Scientist: The target is a DUF4258 domain-containing protein from a Candidatus Aenigmatarchaeota archaeon, and the binder is a nanobody, with both chains numbered sequentially.

Target: MIIGTMIKKKLDEESFYQKLRNYTRDKIECTPHSFFRFSEEQRKRFNCDFARDILLNRKPILAGLQYNGNYALFYDFEDNKLLRIMIIFISGRIRVLTFYTIEKHQLPKL

Starting binder: EVQLVESGGGVVQPGGSLRLSCVASRIVGRLKYMAWYRQTPGNQRDWLATISSGGNTNYADSVKGRFTVSRDNAKNTVYLQMNSLRPEDTALYYCRDFIRLYWGQGTLVTVSS

Modelled complex:
Amino acid sequence: MIIGTMIKKKLDEESFYQKLRNYTRDKIECTPHSFFRFSEEQRKRFNCDFARDILLNRKPILAGLQYNGNYALFYDFEDNKLLRIMIIFISGRIRVLTFYTIEKHQLPKL
Amino acid sequence: EVQLVESGGGVVQPGGSLRLSCVASRIVGRLKYMAWYRQTPGNQRDWLATISSGGNTNYADSVKGRFTVSRDNAKNTVYLQMNSLRPEDTALYYCRDFIRLYWGQGTLVTVSS
């Protein structure tokens, strides 16, 4: 069991969303690892620009602080899927650590 | 209610061109991460192209080099320029707002002699 990625506490989604909206698009960064679960073809759609637009323009349906200090964010998506985006705040920026789809039944029950 | 309106579909001969438009109709908000899809009967909608808020584009391999997505922020409109059309491009074409998860109603493109 990887305890660090378990959600330590649920956050207020509206308040957290307003915190994210204080950042400009250029302050949201990704790494080569951010999209590792997507195929090359999928990464044409699921890329850093998409992550930036989601983070800045949608309220998550669930926001959680993980034991490792990272934030797990969940958003409704098409076809009974969710978007899962894991981020950290670092040096005045948002870093997207991972981004992938999950099935709706995989939403953490808190 | 209808949030996105596609237009510009029609009948065209193989090798021809069409330009599709997608505009937000009612509640005025800036178009953000937008995509074009198409659908043939009995099949799922196929992703074709995306354009980000910043104007960056990506294309499915099946249309790369023939289709171009662009945006005009002053008109709050996204376009799909389709060149070198083939009979297999015949489909109902949709724009989608990936942020609000809206679909348009679609515009029909028929490529036939």

Where do they meet?

Colleague: At a largely helical site, where target F50, I54 and F77 lie among charged residues, including K44, R45, D49 and D53. All structures and binding effects here are predictions, so experiments might show something different.

Scientist: Call the best design so far the parent. Its Y33 hydrogen-bonds to target N47 and the R45 backbone and lies against D49, F50 and D53. Its Y59 backbone bonds to target K44. Does Y to P at position 33, with Y to K at position 59, enhance binding?

Colleague: No, predicted binding falls sharply, with no reliable pose. Proline probably cannot replace tyrosine's broad ring and hydroxyl, though either mutation could contribute.

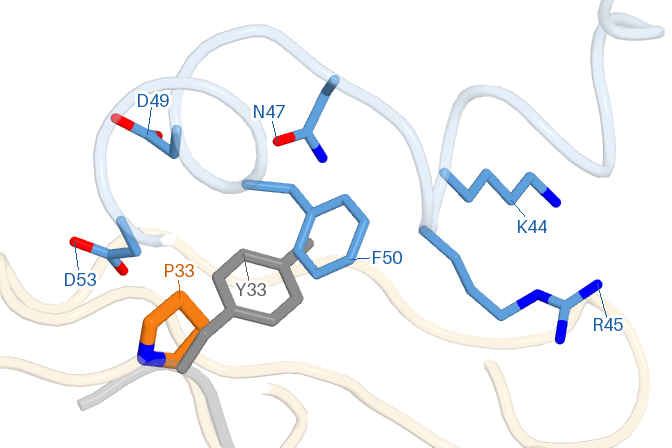
Y to P at position 33 on the parent's pose, with the old side chain gray, the new orange, and target residues including N47 and F50 blue. Dashes in these pictures mark polar contacts in a single prediction; some don't hold up in repeat predictions, and the text doesn't count them.

Scientist: Binder S53 hydrogen-bonds to target D53 through both side chain and backbone. S to Q at position 53, with Y to S at position 59 by target K44: keep or toss?

Colleague: Toss; modelled binding is far worse, and the placement is uncertain. Glutamine may be too long for serine's close bonding.

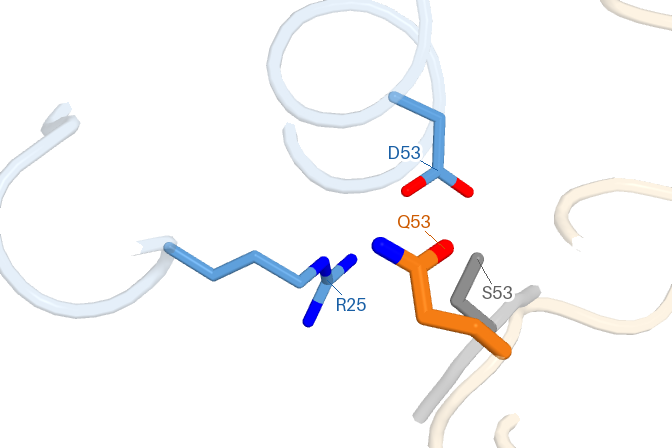
S to Q at position 53, overlaid near target R25 and D53.

Scientist: Binder G29 has no lasting contact, while F98 rests on target F50. Is it true that G to V at position 29, with F to P at position 98, weakens binding?

Colleague: Yes, it is predicted to, and no clear pose emerges. Proline removes an aromatic surface and may bend CDR3.

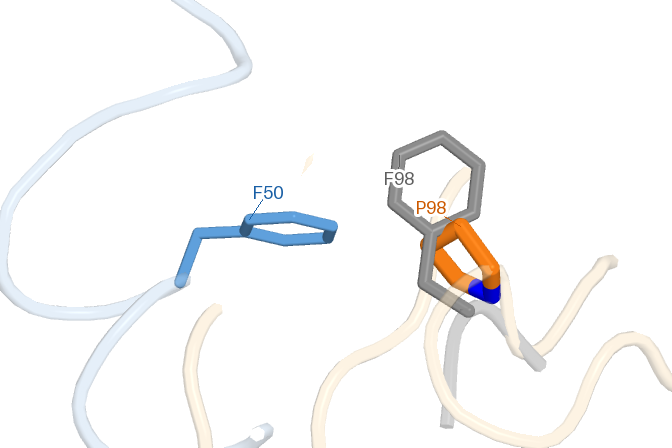
F to P at position 98, beside target F50.

Scientist: Binder R96 forms a salt bridge with target E78. Will R to P at position 96, S to V at position 53 and F to E at position 98 strengthen binding?

Colleague: No, expect much weaker binding, with no dependable pose. The salt bridge and serine hydroxyl are removed, and glutamate probably suits target F50 poorly.

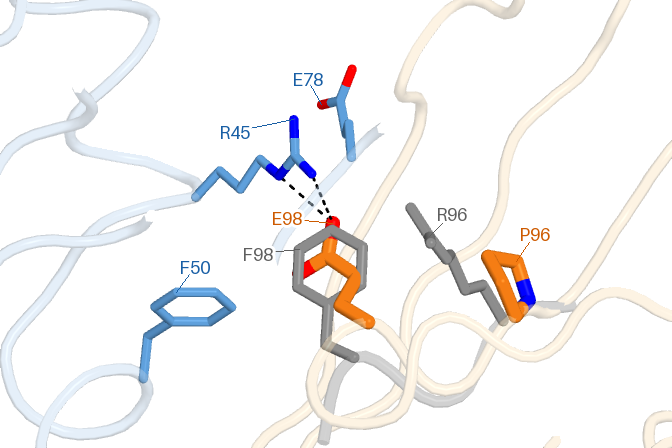
F to E at position 98 and R to P at position 96, near target F50 and E78.

Scientist: Binder K32 touches target N57, and binder N56 bonds to target D49. After K to Y at position 32, Y to W at position 33 and N to K at position 56, how well does it bind?

Colleague: Far less well, by prediction. The pose is unresolved, but tryptophan might overcrowd the space tyrosine fills.

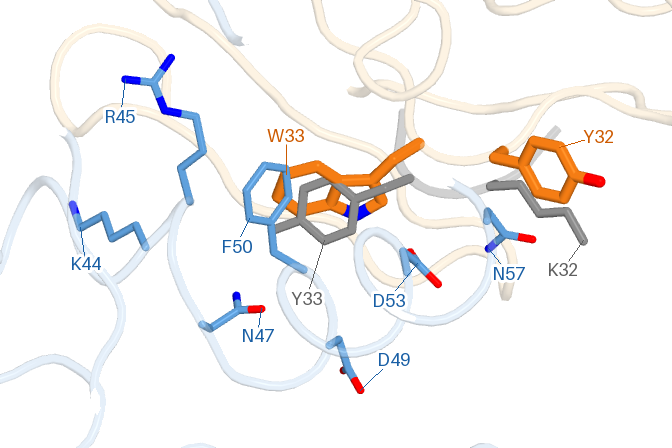
Y to W at position 33 and K to Y at position 32, near target F50 and N57.

Scientist: Binder N58 hydrogen-bonds to the target's K44 backbone. Does N to L at position 58, with F to I at position 98 by target F50, enhance binding?

Colleague: No, computed binding drops steeply, without a convincing pose. Leucine's side chain cannot hydrogen-bond and isoleucine has no ring; either may matter.

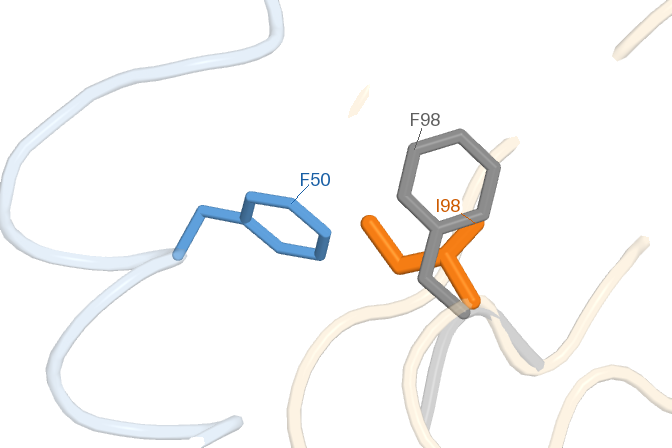
F to I at position 98, overlaid beside target F50.

Scientist: Binder S52 touches target D49, and binder I99 nestles against target D53, I54, N57 and R58. S to I at position 52, N to D at position 58 and I to L at position 99: keep or toss?

Colleague: Toss; predicted binding worsens greatly. No trustworthy contacts explain it, though extra bulk beside target D49 is one possibility.

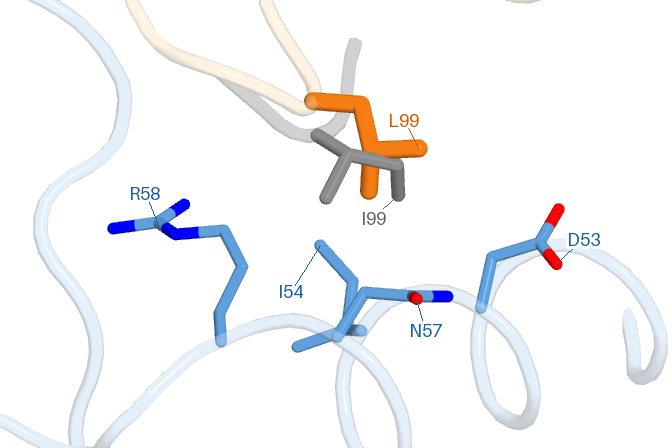
I to L at position 99, near target I54 and R58.

Scientist: Binder G54 only grazes target R25. Is a mutant with G to S at position 54, plus Y to G at position 33 over target F50, a poorer binder than the parent?

Colleague: Yes, far poorer in the prediction, with no settled pose. Removing the tyrosine side chain probably leaves a hole in the interface.

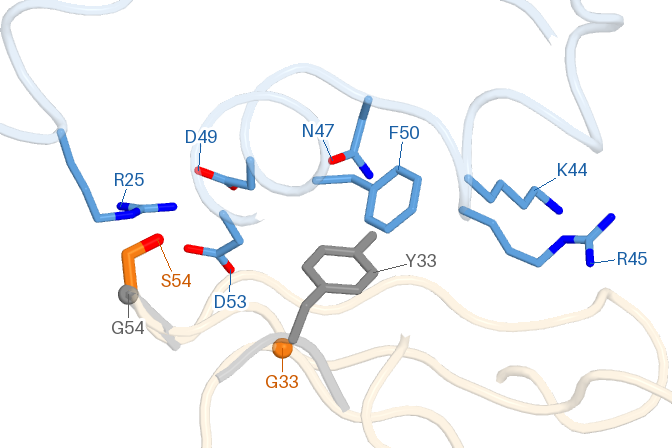
Y to G at position 33 and G to S at position 54, overlaid near target R25, N47 and F50.

Scientist: The serines at 52 and 53 meet target D49 and D53. Will S to D at position 52 and S to R at position 53 let the binder engage more strongly?

Colleague: No, much less strongly, as modelled. The placement is unclear, but aspartate may repel target D49, and arginine may be too large despite its favorable charge toward target D53.

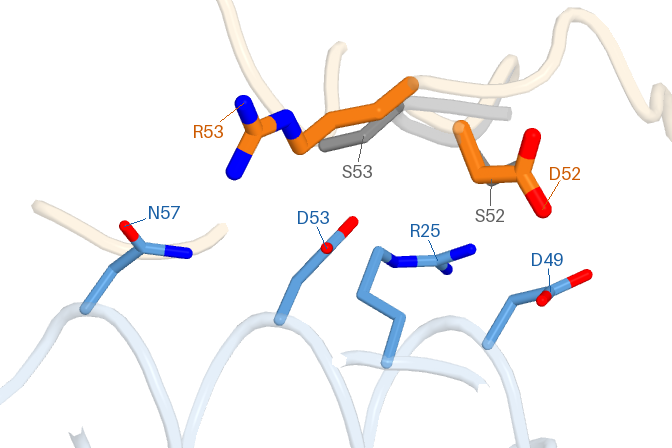
S to R at position 53 and S to D at position 52, overlaid near target D49 and D53.

Scientist: Binder G29 lacks a steady partner, and K32 leans on target N57. After G to A at position 29 and K to L at position 32, how is binding?

Colleague: Predicted to be better, so this becomes the parent. L32 still meets target N57, and A29 remains unpartnered. Binder T50 and S52 gain hydrogen bonds to the target's K44 backbone and D49, respectively. Binder F98 reaches target F46, while binder I99 loses target N57. The pair may subtly reseat the loops.

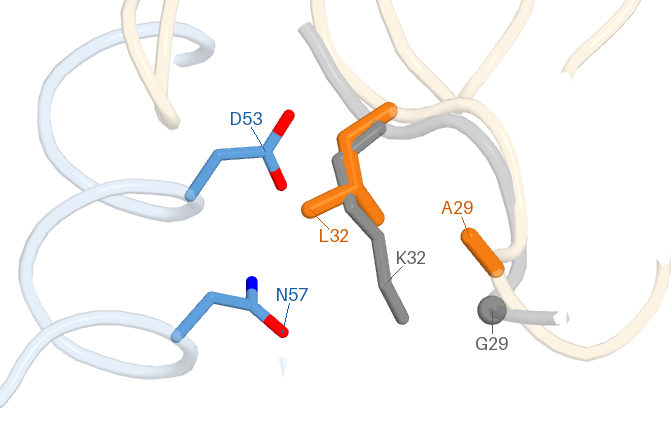
K to L at position 32 and G to A at position 29, with target D53 and N57.

Scientist: Binder F98 now touches target R45, F46, F50 and F77, and binder L101 also meets that F77. Does F to Y at position 98, with L to G at position 101, enhance binding?

Colleague: No, it greatly reduces predicted binding, leaving the pose in doubt. Glycine may leave target F77 without needed hydrophobic cover.

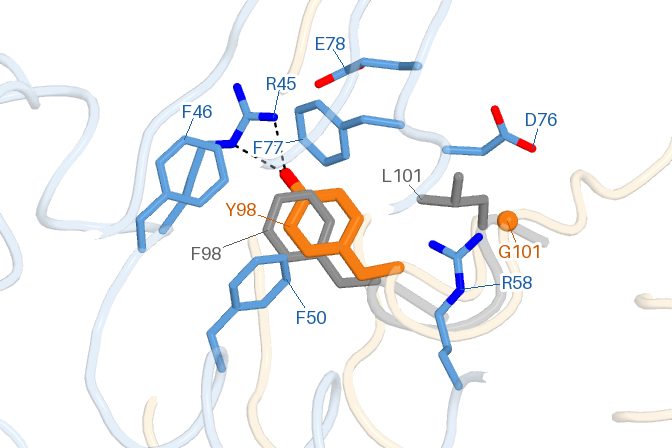
F to Y at position 98 and L to G at position 101, near target F50 and F77.

Scientist: Neither V28 nor G54 holds a steady contact in this parent. V to G at position 28, G to V at position 54 and again F to Y at position 98: keep or toss?

Colleague: Keep; computed binding improves, making this the parent. V54 rests against target R25, while Y98 hydrogen-bonds to target R45 and still covers F50. No single mutation can take credit, but tyrosine is tolerated here, which casts suspicion on the previous mutant's G101.

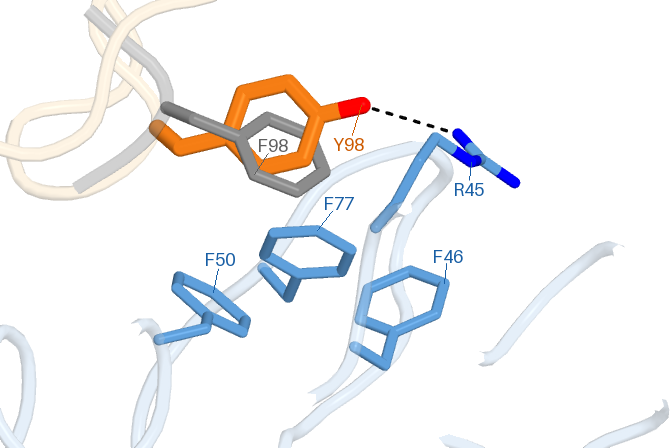
F to Y at position 98, near target R45 and F50.

Scientist: Binder T50 bonds to the target's K44 backbone, and binder R96 now just brushes target E78. Is it true that T to S at position 50, R to Y at position 96 and Y to T at position 98 weaken binding?

Colleague: Yes, severely, in the prediction. Y96 bonds to target E78 and T98 retains target F50, but S50 scarcely reaches target K44. Binder Y33 and W47 also lose contacts with target R45, suggesting that the smaller side chains loosen this patch.

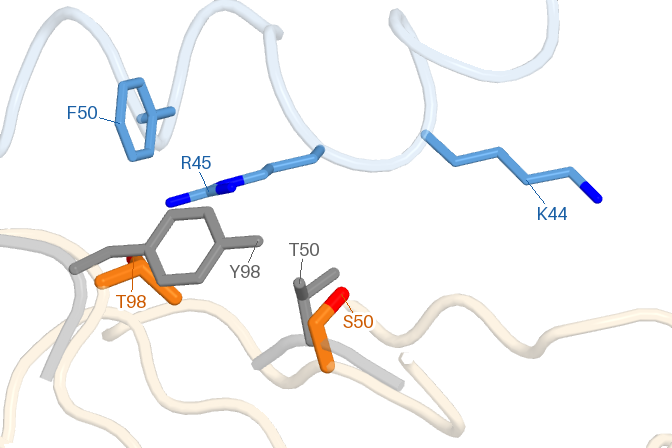
Y to T at position 98 and T to S at position 50, near target K44, R45 and F50.

Scientist: Binder L32 touches target N57, and binder S53 now bonds to both target R25 and D53. Will L to Y at position 32 and S to R at position 53 tighten binding?

Colleague: No, expect it to be far weaker, with no credible pose. Arginine could crowd this spot and repel target R25.

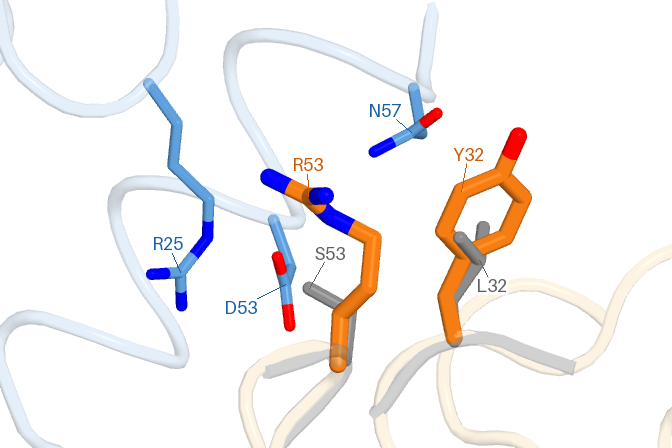
S to R at position 53 and L to Y at position 32, overlaid near target R25, D53 and N57.

Scientist: Binder L32, Y59 and L101 meet target N57, K44 and F77, respectively. After L to Y at position 32, Y to V at position 59 and L to F at position 101, how well does it bind?

Colleague: Less well, by prediction. Y32 keeps target N57 and F101 adds target L83, but V59 loses the backbone bond, and I99 slips off target F50 and N57. Those losses may outweigh the larger ring's reach.

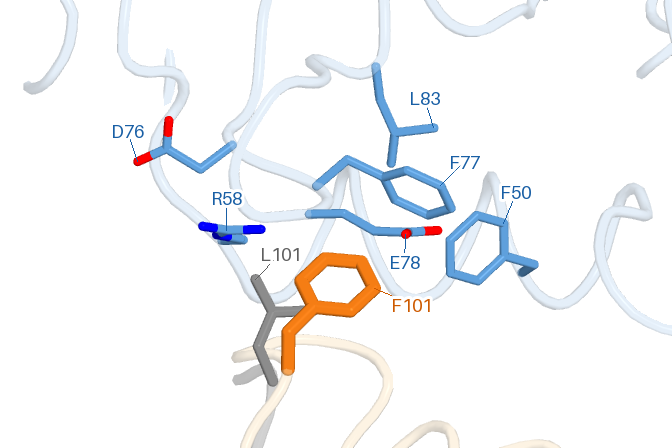
L to F at position 101, near target F77 and L83.

Scientist: Binder Y33 bonds to target R45 and N47, and binder S53 to target R25 and D53. Does Y to F at position 33, with S to E at position 53, enhance binding?

Colleague: No, modelled binding is much reduced, and the pose changes. F33 lies against target D53, N57 and R58, while binder E53 forms a salt bridge with that arginine. Losing the hydroxyl and placing an acid beside target D53 probably disfavor the original fit.

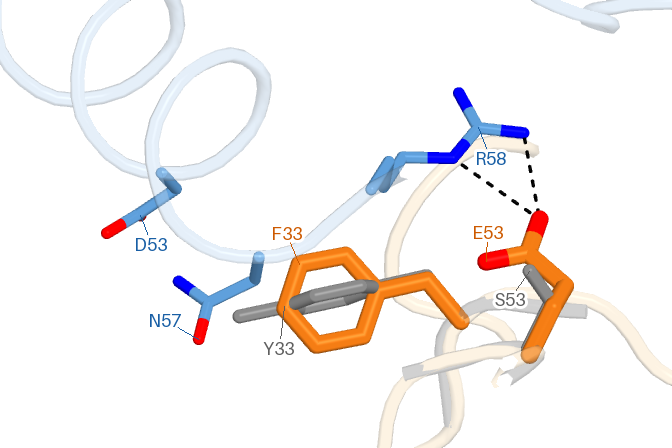
Y to F at position 33 and S to E at position 53, with the parent overlaid on the new pose by target D53, N57 and R58.

Scientist: Binder N58 touches target K44 and bonds to its backbone, while binder R100 has no regular partner. N to T at position 58 and R to M at position 100: keep or toss?

Colleague: Keep; predicted binding improves, and this becomes the parent. T58 preserves both contacts, and M100 makes no steady ones. Binder L101 gains target D76, while binder T50 loses its hydrogen bond. These contacts don't clearly explain the gain.

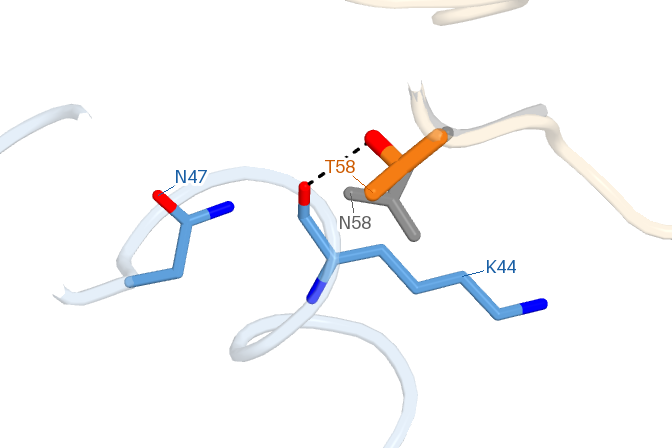
N to T at position 58, near target K44 and N47.

Scientist: Binder S53 and V54 both contact target R25. In your opinion, do S to P at position 53 and V to L at position 54 give poorer binding?

Colleague: Yes, far poorer as computed, with no firm placement. Proline lacks both a hydroxyl and a backbone NH, which probably costs the bonds to target D53.

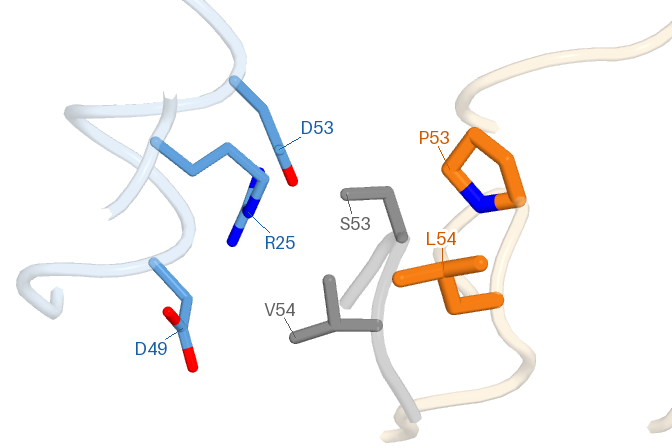
S to P at position 53 and V to L at position 54, near target R25 and D53.

Scientist: Binder L32 meets target N57, binder S52 meets target D49, and binder I99 spans target F50, D53, I54, N57 and R58. Will L to F at position 32, S to T at position 52 and I to F at position 99 strengthen engagement?

Colleague: No, predicted binding is much weaker, and the pose is uncertain. All three add bulk, perhaps more than the site accommodates.

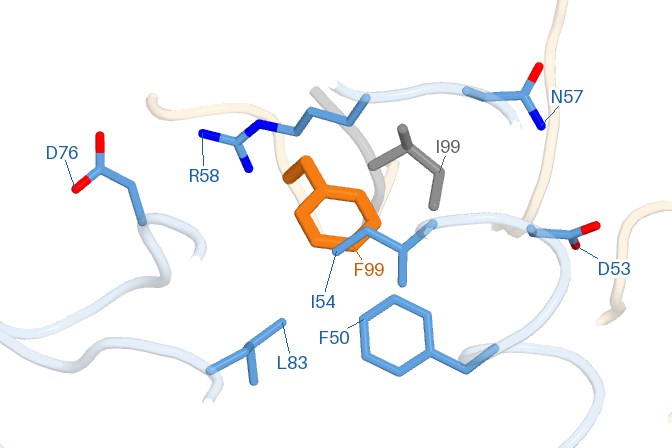
I to F at position 99, overlaid near target F50, I54 and R58.

Scientist: Which design is best overall?

Colleague: The one carrying G28, A29, L32, V54, T58, Y98 and M100. It is predicted to bind far better than the start, with a confidently modelled interface.

Final binder: EVQLVESGGGVVQPGGSLRLSCVASRIGARLLYMAWYRQTPGNQRDWLATISSVGNTTYADSVKGRFTVSRDNAKNTVYLQMNSLRPEDTALYYCRDYIMLYWGQGTLVTVSS

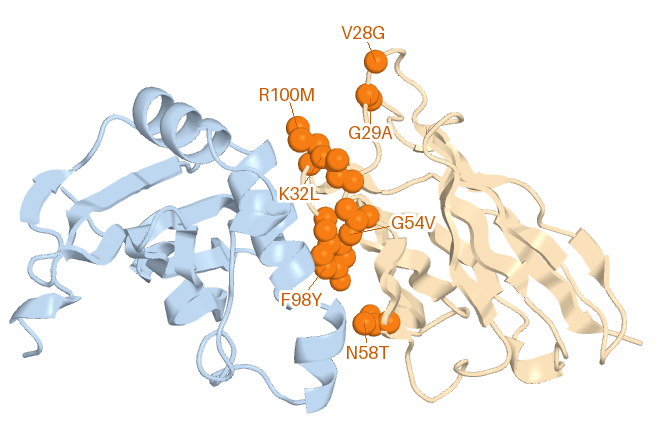
The final complex, with the target pale blue, the binder pale orange and the changed side chains as orange spheres.

Scientist: So what does this target want from a binder?

Colleague: The predictions favor tyrosine at binder position 33, combining packing against target F50 with hydrogen bonds to R45 and N47. They favor small polar side chains at 52, 53, 56 and 58, facing target D49, D53 and the K44 backbone, with valine at 54 against target R25. In CDR3, an aromatic ring at 98, isoleucine at 99 and leucine at 101 cover target F50, I54 and F77. Binder W47 lies along target K44 and R45, and binder D61 and R96 pair with target K44 and E78.

Because the mutations come in groups, individual preferences remain inferences. Still, the predictions argue against replacing Y33, enlarging the serines at 52 and 53, removing the ring at 98 or the side chain at 101, and putting proline at contact positions.